The binder covers a surface of a bacterial intradiol ring-cleavage dioxygenase domain protein that is made mostly of loops, with a few strand residues alongside. Aliphatic and aromatic side chains lie there among charged and polar ones.

The target sequence is: MSEAKPDRRQMLELCISRSLLIAGAASISQTRLLALWQGAETQMHKPTNAEVLGPFFRKGAPDAKVLRAPGDPGLPLKVSGRVMNTRGQLVEGAKVDFWHADHNGLYDTRGYRYRTKLTPNEKSEYSVETVMPGHYSDRPAQHIHYLIAAPGHKTLITQAYFATDPFFEGNPEKNWNKRGIAANKELVLPVKLFETGPHTEVTFDIVLEKA

The starting design, a 94-residue minibinder, is: DDFEIEFTPGEAQQQADKQKEYLKGINLDKLIEVAKELKEAVKNIDNYTPEQKELVTRIADNMLPILEQFEEFGVDMPDILRDTLEFLKRKFGN

Co-folded model of the target and the binder:
């Protein structure tokens, strides 16, 4: 079993801890000063890029963590992540609206199929079991819509895409901005595959700006 | 208990501008092809099995909000798409 990769906050905490051990007890404010000296990009985490809301948002989705019903067509997909801010702090009280089309690229416009409004746990983690979204001709990339709001933070509307999508022609590293689909590369998520079943997993960590 | 979405006027305008630019980037030739096929399918909807009728209806329900956004955000819409919007409103809308 491979060890999980640390996120950006965990990597920074590791680096700071090692620096404190080397530099001694007086260095905590000096480490922060160094980060500030390094520029406006001293924000420890880049804010997640915004995307368009689109025409299919529906208010009032229930809080459901399992969207895939038994017998649903489409590739099983687990989406998980954590909500933090640009200072690397976990964000409390977040609400995550999450919606996507079914495996045929069709949204439920009259109900809440493949829609949820999640409350992350006390570690600001969320997880959803669903199916890989389909696409349609004028929206050729598979995607999940997000709307994230939290006290003290700017509301974020964004979308996540999938590195395995044929839209990227097997080269998501080069083609992530094909036809201007994704606002930046970080929105195109690596997809974890499993030998024991057909299911897939992605991680989408969300970084909000303070209001 | 639900955290409501509230945008400042500046944030609302930024979202509207993003949506307008997104709509301007849509491949209209493909959208027109879908609209033509959908319109013919809707005209024949009474001849379909219940499952076929449901699929056509779901596609129409997905097309309608997309076309309505062109009007909402003032993005130029070819006559064929405008005609399709009016047709779908009569069949499925108010």

Every structure and outcome here is a computed view of the interface, and none is a laboratory measurement. Each step mutates the running best and is compared with it. The starting design holds that role at first, although it cannot be placed on the target with confidence.

Step 1 changes binder glutamate 11 to tyrosine in helix 1 and leucine 31 to isoleucine in helix 2. Neither original residue has a reliable contact. On the matter of this pair, predicted binding suffers. The variant's placement is also uncertain, so contacts cannot explain the loss, and both mutations are dropped.

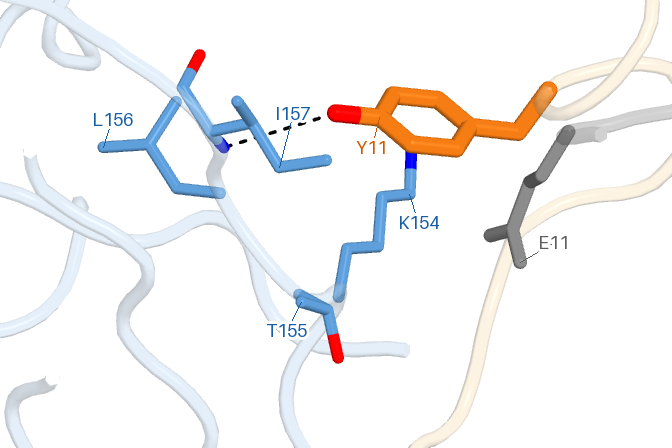
Glutamate 11 to tyrosine near target Lys154, Thr155, Leu156 and Ile157, with the old side chain gray, the new one orange and the target's residues blue. Dashes in these pictures mark polar contacts in a single prediction; only those that persist from model to model count as bonds in the text.

Step 2 changes binder tyrosine 22 to aspartate, at a helix 1 position with no established partner. With aspartate installed, the design is expected to be an equivalent binder. Asp22 forms a salt bridge with target Arg139, but the charge pair brings no net gain, and Tyr22 stays.

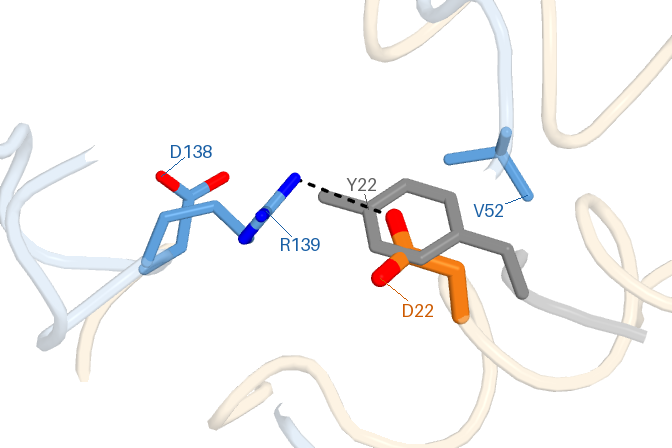
Tyrosine 22 to aspartate, with target Val52, Asp138 and Arg139.

Step 3 changes binder isoleucine 59 to glycine and aspartate 61 to asparagine, both in helix 3 and both still without dependable contacts. The pair has essentially no effect on predicted binding. Gly59 finds no lasting partner, and Asn61 only grazes target Thr109 and Arg110. Neither seems to offer an anchor, and neither is kept.

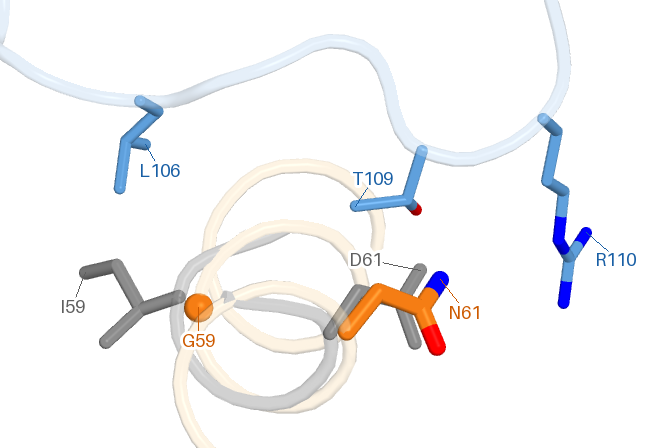
Isoleucine 59 to glycine and aspartate 61 to asparagine, with target Leu106, Thr109 and Arg110.

Step 4 changes binder proline 65 to alanine, further along helix 3, where the proline has no settled contact. In the modelled complex, the variant binds more favorably than the running best and replaces it. Ala65 rests against target Phe56. Proline lacks the amide hydrogen needed for helical hydrogen bonding, so alanine probably steadies the helix while offering the aromatic ring a small nonpolar surface.

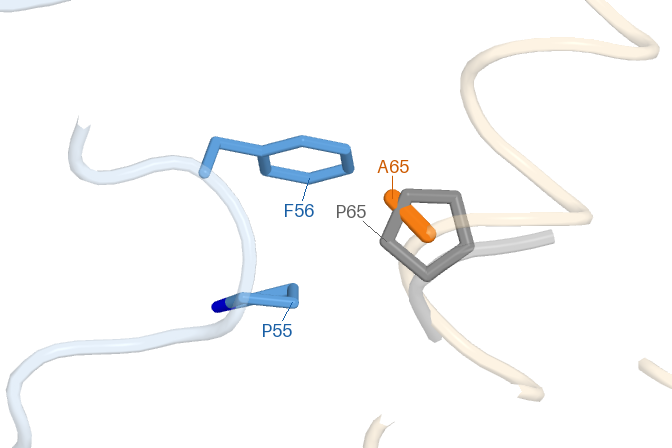
Proline 65 to alanine, with target Pro55 and Phe56.

Step 5 changes binder lysine 18 to glutamate, tyrosine 22 to tryptophan and asparagine 62 to aspartate. In helix 1, Lys18 brushes target Ala50 and Val52, and Tyr22 lies against Val52 and Pro55. In helix 3, Asn62 sits among target Phe56, Leu106 and Tyr107 and hydrogen bonds to the Tyr107 backbone. The variant is predicted to bind the target far worse. It no longer docks convincingly and is discarded. Aspartate may be costly because it brings charge among nonpolar groups and cannot donate a side-chain hydrogen bond, but any of the mutations could be responsible.

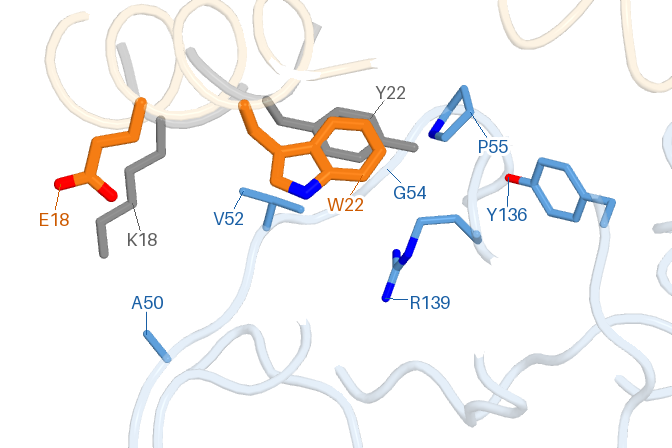
Lysine 18 to glutamate and tyrosine 22 to tryptophan, laid onto the earlier design's pose, with target Ala50, Val52, Gly54, Pro55, Tyr136 and Arg139.

Step 6 changes binder phenylalanine 7 to valine in the N-terminal loop, where the ring covers target Thr155 and Ile157. Here predicted binding suffers, and the placement becomes uncertain. Valine is probably too short to span that patch, which suggests that Phe7 is an anchor. It is retained.

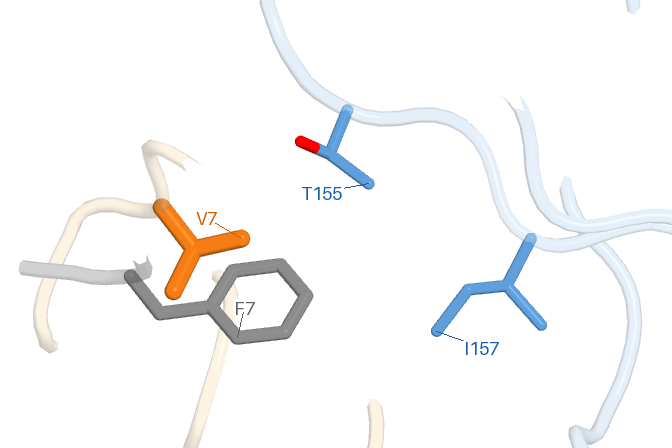
Phenylalanine 7 to valine, with target Thr155 and Ile157.

Step 7 changes binder glutamine 15 to tyrosine and glutamine 69 to phenylalanine. Gln15, in helix 1, meets target Ile157, and Gln69, in helix 3, meets target Pro55. With both installed, the design is expected to be a superior binder, and it becomes the running best. Tyr15 spans target Ala50 and Ile157 and hydrogen bonds to the Ile157 backbone, while Phe69 covers Gly54 and Pro55. Binder Gln19, Asp61 and Ile66 also gain contacts with target Leu53, Thr109 and Tyr136 respectively, though Gln19 leaves Gly54. Tyrosine's combination of ring and hydroxyl looks well suited to its site, but the credit belongs to the pair.

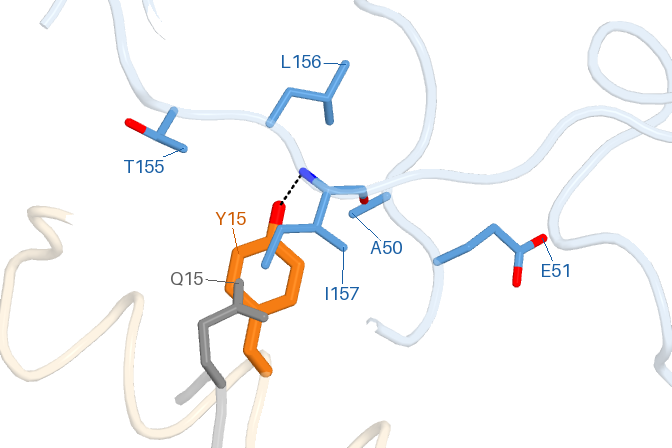
Glutamine 15 to tyrosine, with target Ala50, Glu51, Thr155, Leu156 and Ile157.

Step 8 changes binder lysine 18 to tryptophan and isoleucine 59 to methionine. The old side chains lean on target Ala50 and Leu106 respectively. The pair weakens predicted binding and is dropped. Trp18 reaches Val52 as well as Ala50, and Met59 keeps Leu106, but the binder shifts. Its Tyr15 loses the backbone hydrogen bond, while Ile5 and Gln19 part from target Leu147 and Leu53. The bulky indole may gain local contact at the expense of the overall fit, although methionine could contribute.

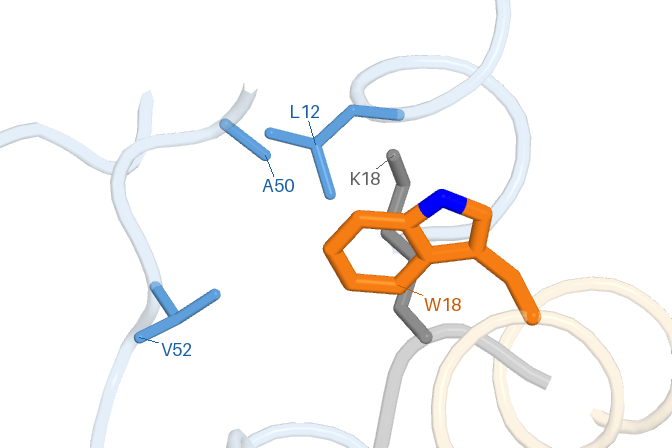
Lysine 18 to tryptophan, with the old binder laid onto the new pose beside target Leu12, Ala50 and Val52.

Step 9 changes binder glutamine 19 to asparagine. This helix 1 glutamine lies along target Val52 and Leu53 and hydrogen bonds to the Gly54 backbone. In the computed complex, the variant binds less favorably than the running best. Asn19 only skims Val52 and Leu53 and loses the bond, probably because its amide sits one methylene short. Binder Tyr15 gains a hydrogen bond to the target Thr155 backbone but leaves Ala50, and binder Ile26 leaves target Asp138. Gln19 stays.

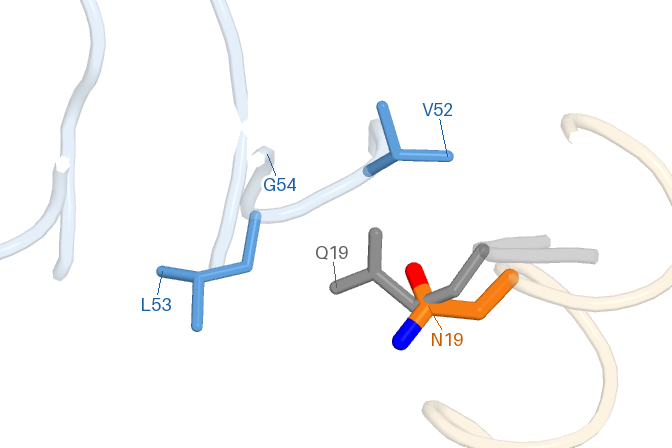
Glutamine 19 to asparagine, with target Val52, Leu53 and Gly54.

Step 10 changes binder phenylalanine 92 to tyrosine in helix 4, where the ring makes glancing contact with target Arg110. The variant is predicted to bind the target about as well. Tyr92 is just as peripheral, and its hydroxyl apparently finds no useful partner, so it is not adopted.

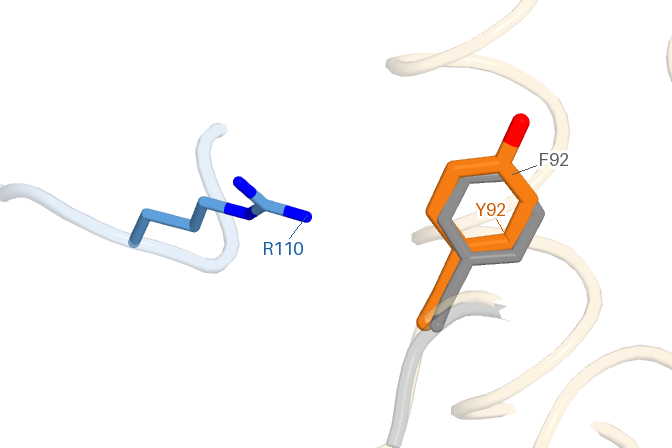
Phenylalanine 92 to tyrosine, with target Arg110.

Step 11 changes binder isoleucine 5 to proline and glutamate 6 to aspartate in the N-terminal loop. Ile5 rests on target Leu147 and Thr155, and Glu6 brushes Thr155. As for this pair, predicted binding is unaffected. Pro5 keeps only Leu147, and Asp6 remains marginal. The loop seems to tolerate smaller side chains here, but the running best stands.

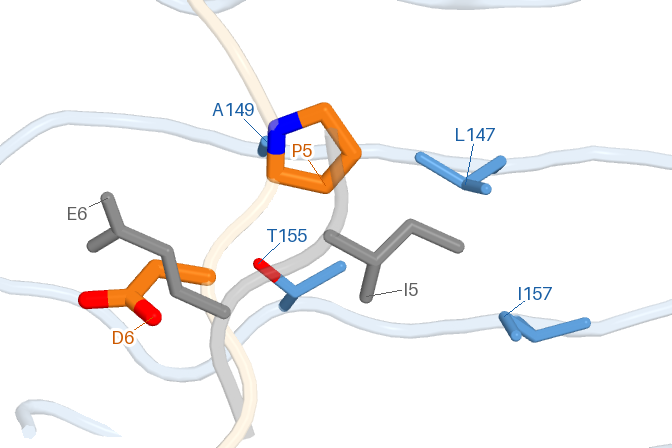
Isoleucine 5 to proline and glutamate 6 to aspartate, with target Leu147, Ala149, Thr155 and Ile157.

Step 12 changes binder lysine 30 to glutamate and phenylalanine 92 to leucine. Lys30, in helix 2, lies against target Ser137, while Phe92 skims target Arg110. With these installed, the design is expected to be an equivalent binder, and neither is kept. Leu92 still only grazes Arg110. Glu30 comes close to the like charge of target Asp138 without evident cost, perhaps because this edge is exposed to water.

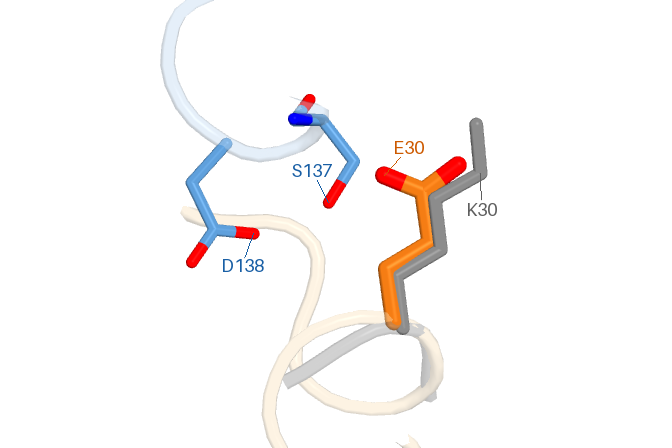
Lysine 30 to glutamate, with target Ser137 and Asp138.

Step 13 changes binder leucine 55 to arginine in helix 3, at the fringe of target Leu106. The mutation leaves predicted binding about where it was. Arg55 brushes target Asn104 instead, and binder Gln19 slips off target Leu53. One faint contact seems simply to replace another, and the running best is unchanged.

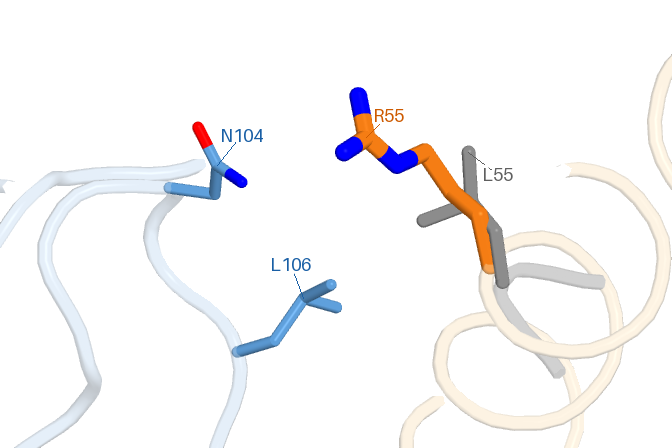
Leucine 55 to arginine, with target Asn104 and Leu106.

Step 14 changes binder leucine 31 to methionine in helix 2, where leucine scarcely reaches target Asp138. In the modelled complex, the variant binds as favorably as the running best. Met31 is equally marginal, and binder Gln19 again leaves target Leu53. A nonpolar swap probably has little to offer a carboxylate, and Leu31 remains.

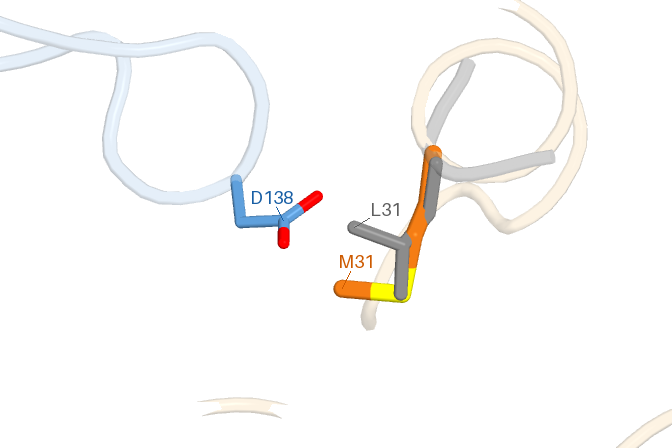
Leucine 31 to methionine, with target Asp138.

Step 15 changes binder isoleucine 5 to valine, valine 34 to glutamine and leucine 55 to arginine. Ile5 rests on target Leu147 and Thr155, Val34 in helix 2 grazes Ser137, and Leu55 grazes Leu106. The variant is predicted to bind the target far better, and all three mutations carry forward. Val5 keeps both partners, Gln34 hydrogen bonds to Ser137, and Arg55 has no stable target contact. Binder Ile26 and Ile66 lose target Asp138 and Tyr136. Arg55 was neutral alone, which points toward the other mutations or the combination. The new hydrogen bond may help, but the contacts hardly explain so large a gain.

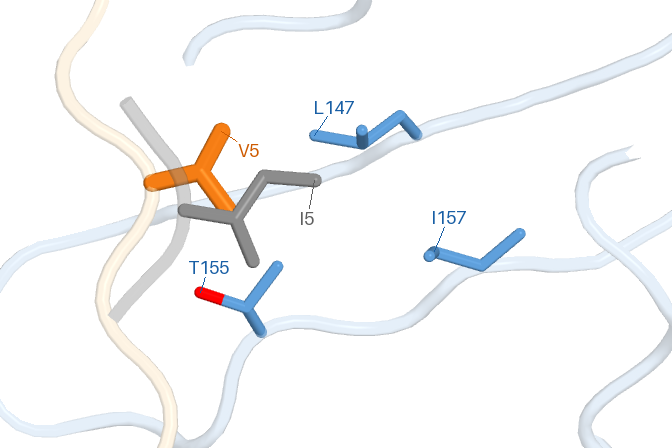
Isoleucine 5 to valine, with target Leu147, Thr155 and Ile157.

Step 16 changes binder lysine 30 to arginine and isoleucine 66 to leucine. Lys30 meets target Ser137, and Ile66, in helix 3, meets target Phe56. On this pair, predicted binding holds level. Arg30 keeps Ser137, while Leu66 gives up Phe56 for light contact with Pro55 and Asp138. Binder Ile26 regains target Asp138, which may offset the loss. Neither mutation is kept.

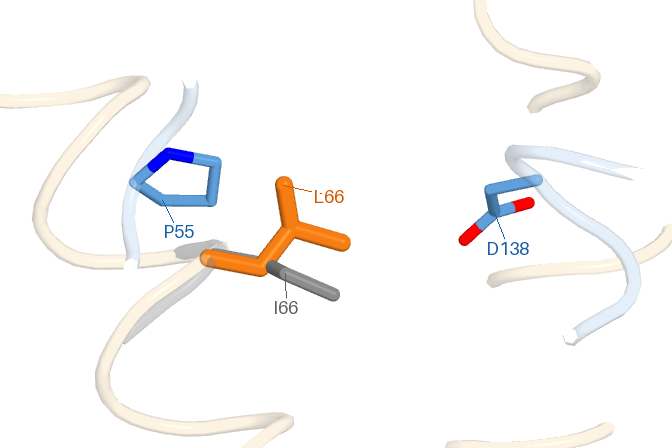
Isoleucine 66 to leucine, with the old binder laid onto the new pose beside target Pro55 and Asp138.

Step 17 changes binder lysine 18 to methionine and phenylalanine 69 to glutamine. Lys18 leans on target Ala50, and Phe69 covers Gly54 and Pro55. With both installed, the design is expected to be a superior binder and becomes the running best. Met18 lies along target Ala50 and Glu51, and Gln69 keeps Pro55. Binder Gln19 moves from target Leu53, where it loses a backbone hydrogen bond, onto Gly54. Binder Ile66 gains target Pro55, and Lys30 leaves Ser137. Slender, uncharged methionine may fit better than glutamate or tryptophan, and removing the ring may make room near Gly54, but the effects are not separated.

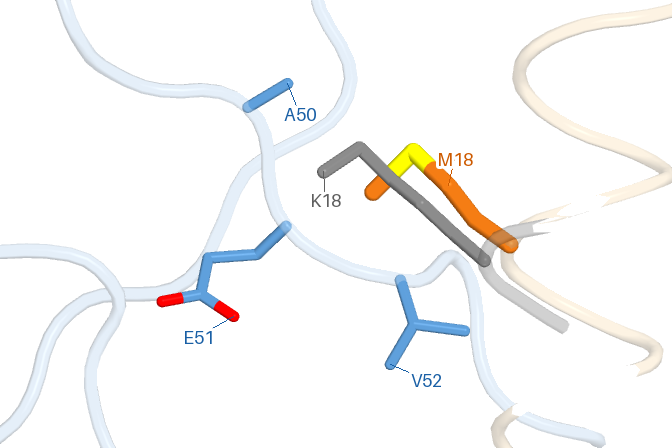
Lysine 18 to methionine, with target Ala50, Glu51 and Val52.

Step 18 changes binder glutamine 69 to phenylalanine and phenylalanine 92 to tyrosine. Gln69 rests on target Pro55, and Phe92 brushes Arg110. The pair weakens predicted binding and is dropped. Tyr92 stays peripheral, while Phe69 again covers Gly54 and Pro55 and the binder shifts. Its Gln19 returns from target Gly54 to Leu53, Tyr22 loses Pro55, and Glu6 loses its backbone hydrogen bond to Thr155. Since Tyr92 was neutral in an earlier design, Phe69 is the likelier cause. That suggests the gain in step 7 owed more to Tyr15.

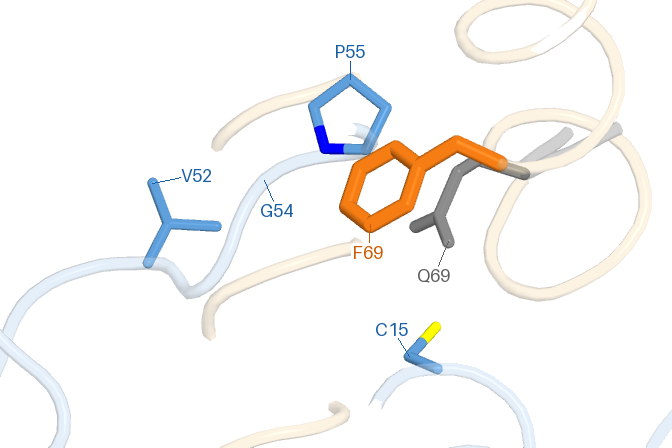
Glutamine 69 to phenylalanine, with the old binder laid onto the new pose beside target Cys15, Val52, Gly54 and Pro55.

The best design overall comes from step 17. It carries Val5, Tyr15, Met18, Gln34, Arg55 and Ala65, with position 69 back at its original glutamine. It is predicted to bind far better than the start, through a confidently modelled interface.

Its sequence is: DDFEVEFTPGEAQQYADMQKEYLKGINLDKLIEQAKELKEAVKNIDNYTPEQKERVTRIADNMLAILEQFEEFGVDMPDILRDTLEFLKRKFGN

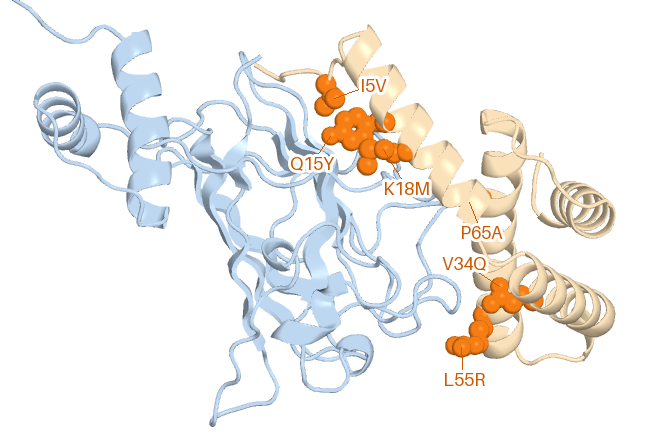
The final complex, with the target pale blue, the binder pale orange and the side chains that differ from the start as orange spheres.

The predictions favor a binder that holds three neighboring patches. On the first, binder Phe3 and Val5 give nonpolar cover to the target stretch from Leu147 to Pro151, the Glu6 backbone bonds to target Thr155, and Glu11 meets target Lys154. A large hydrophobic side chain at binder position 7, here phenylalanine, covers target Thr155 and Ile157.

On the second, helix 1 follows the target loop from Ala50 to Pro55. The favored binder residues are Tyr15, which bridges to target Ile157 and bonds to its backbone, a flexible Met18, a Gln19 long enough to reach the target Gly54 backbone, and Tyr22 over target Val52 and Pro55.

On the third, helix 3 presents Ala65, Ile66 and Gln69 to target Pro55 and Phe56, Ile59 to target Leu106, and the neutral amide of Asn62 to the target Tyr107 backbone. Binder Arg58 and Asp61 form salt bridges with target Asp102 and Arg110, though their worth is not tested separately.

The predictions argue against proline at binder position 65 and shorter side chains at 7 or 19. Less firmly, because these came in combinations, they disfavor bulky rings at 18 and 69 and acidic residues at 18 and 62. Substitutions at peripheral positions 30 and 92 show little effect, and added local contact is a poor trade when it pulls the binder off its other anchors.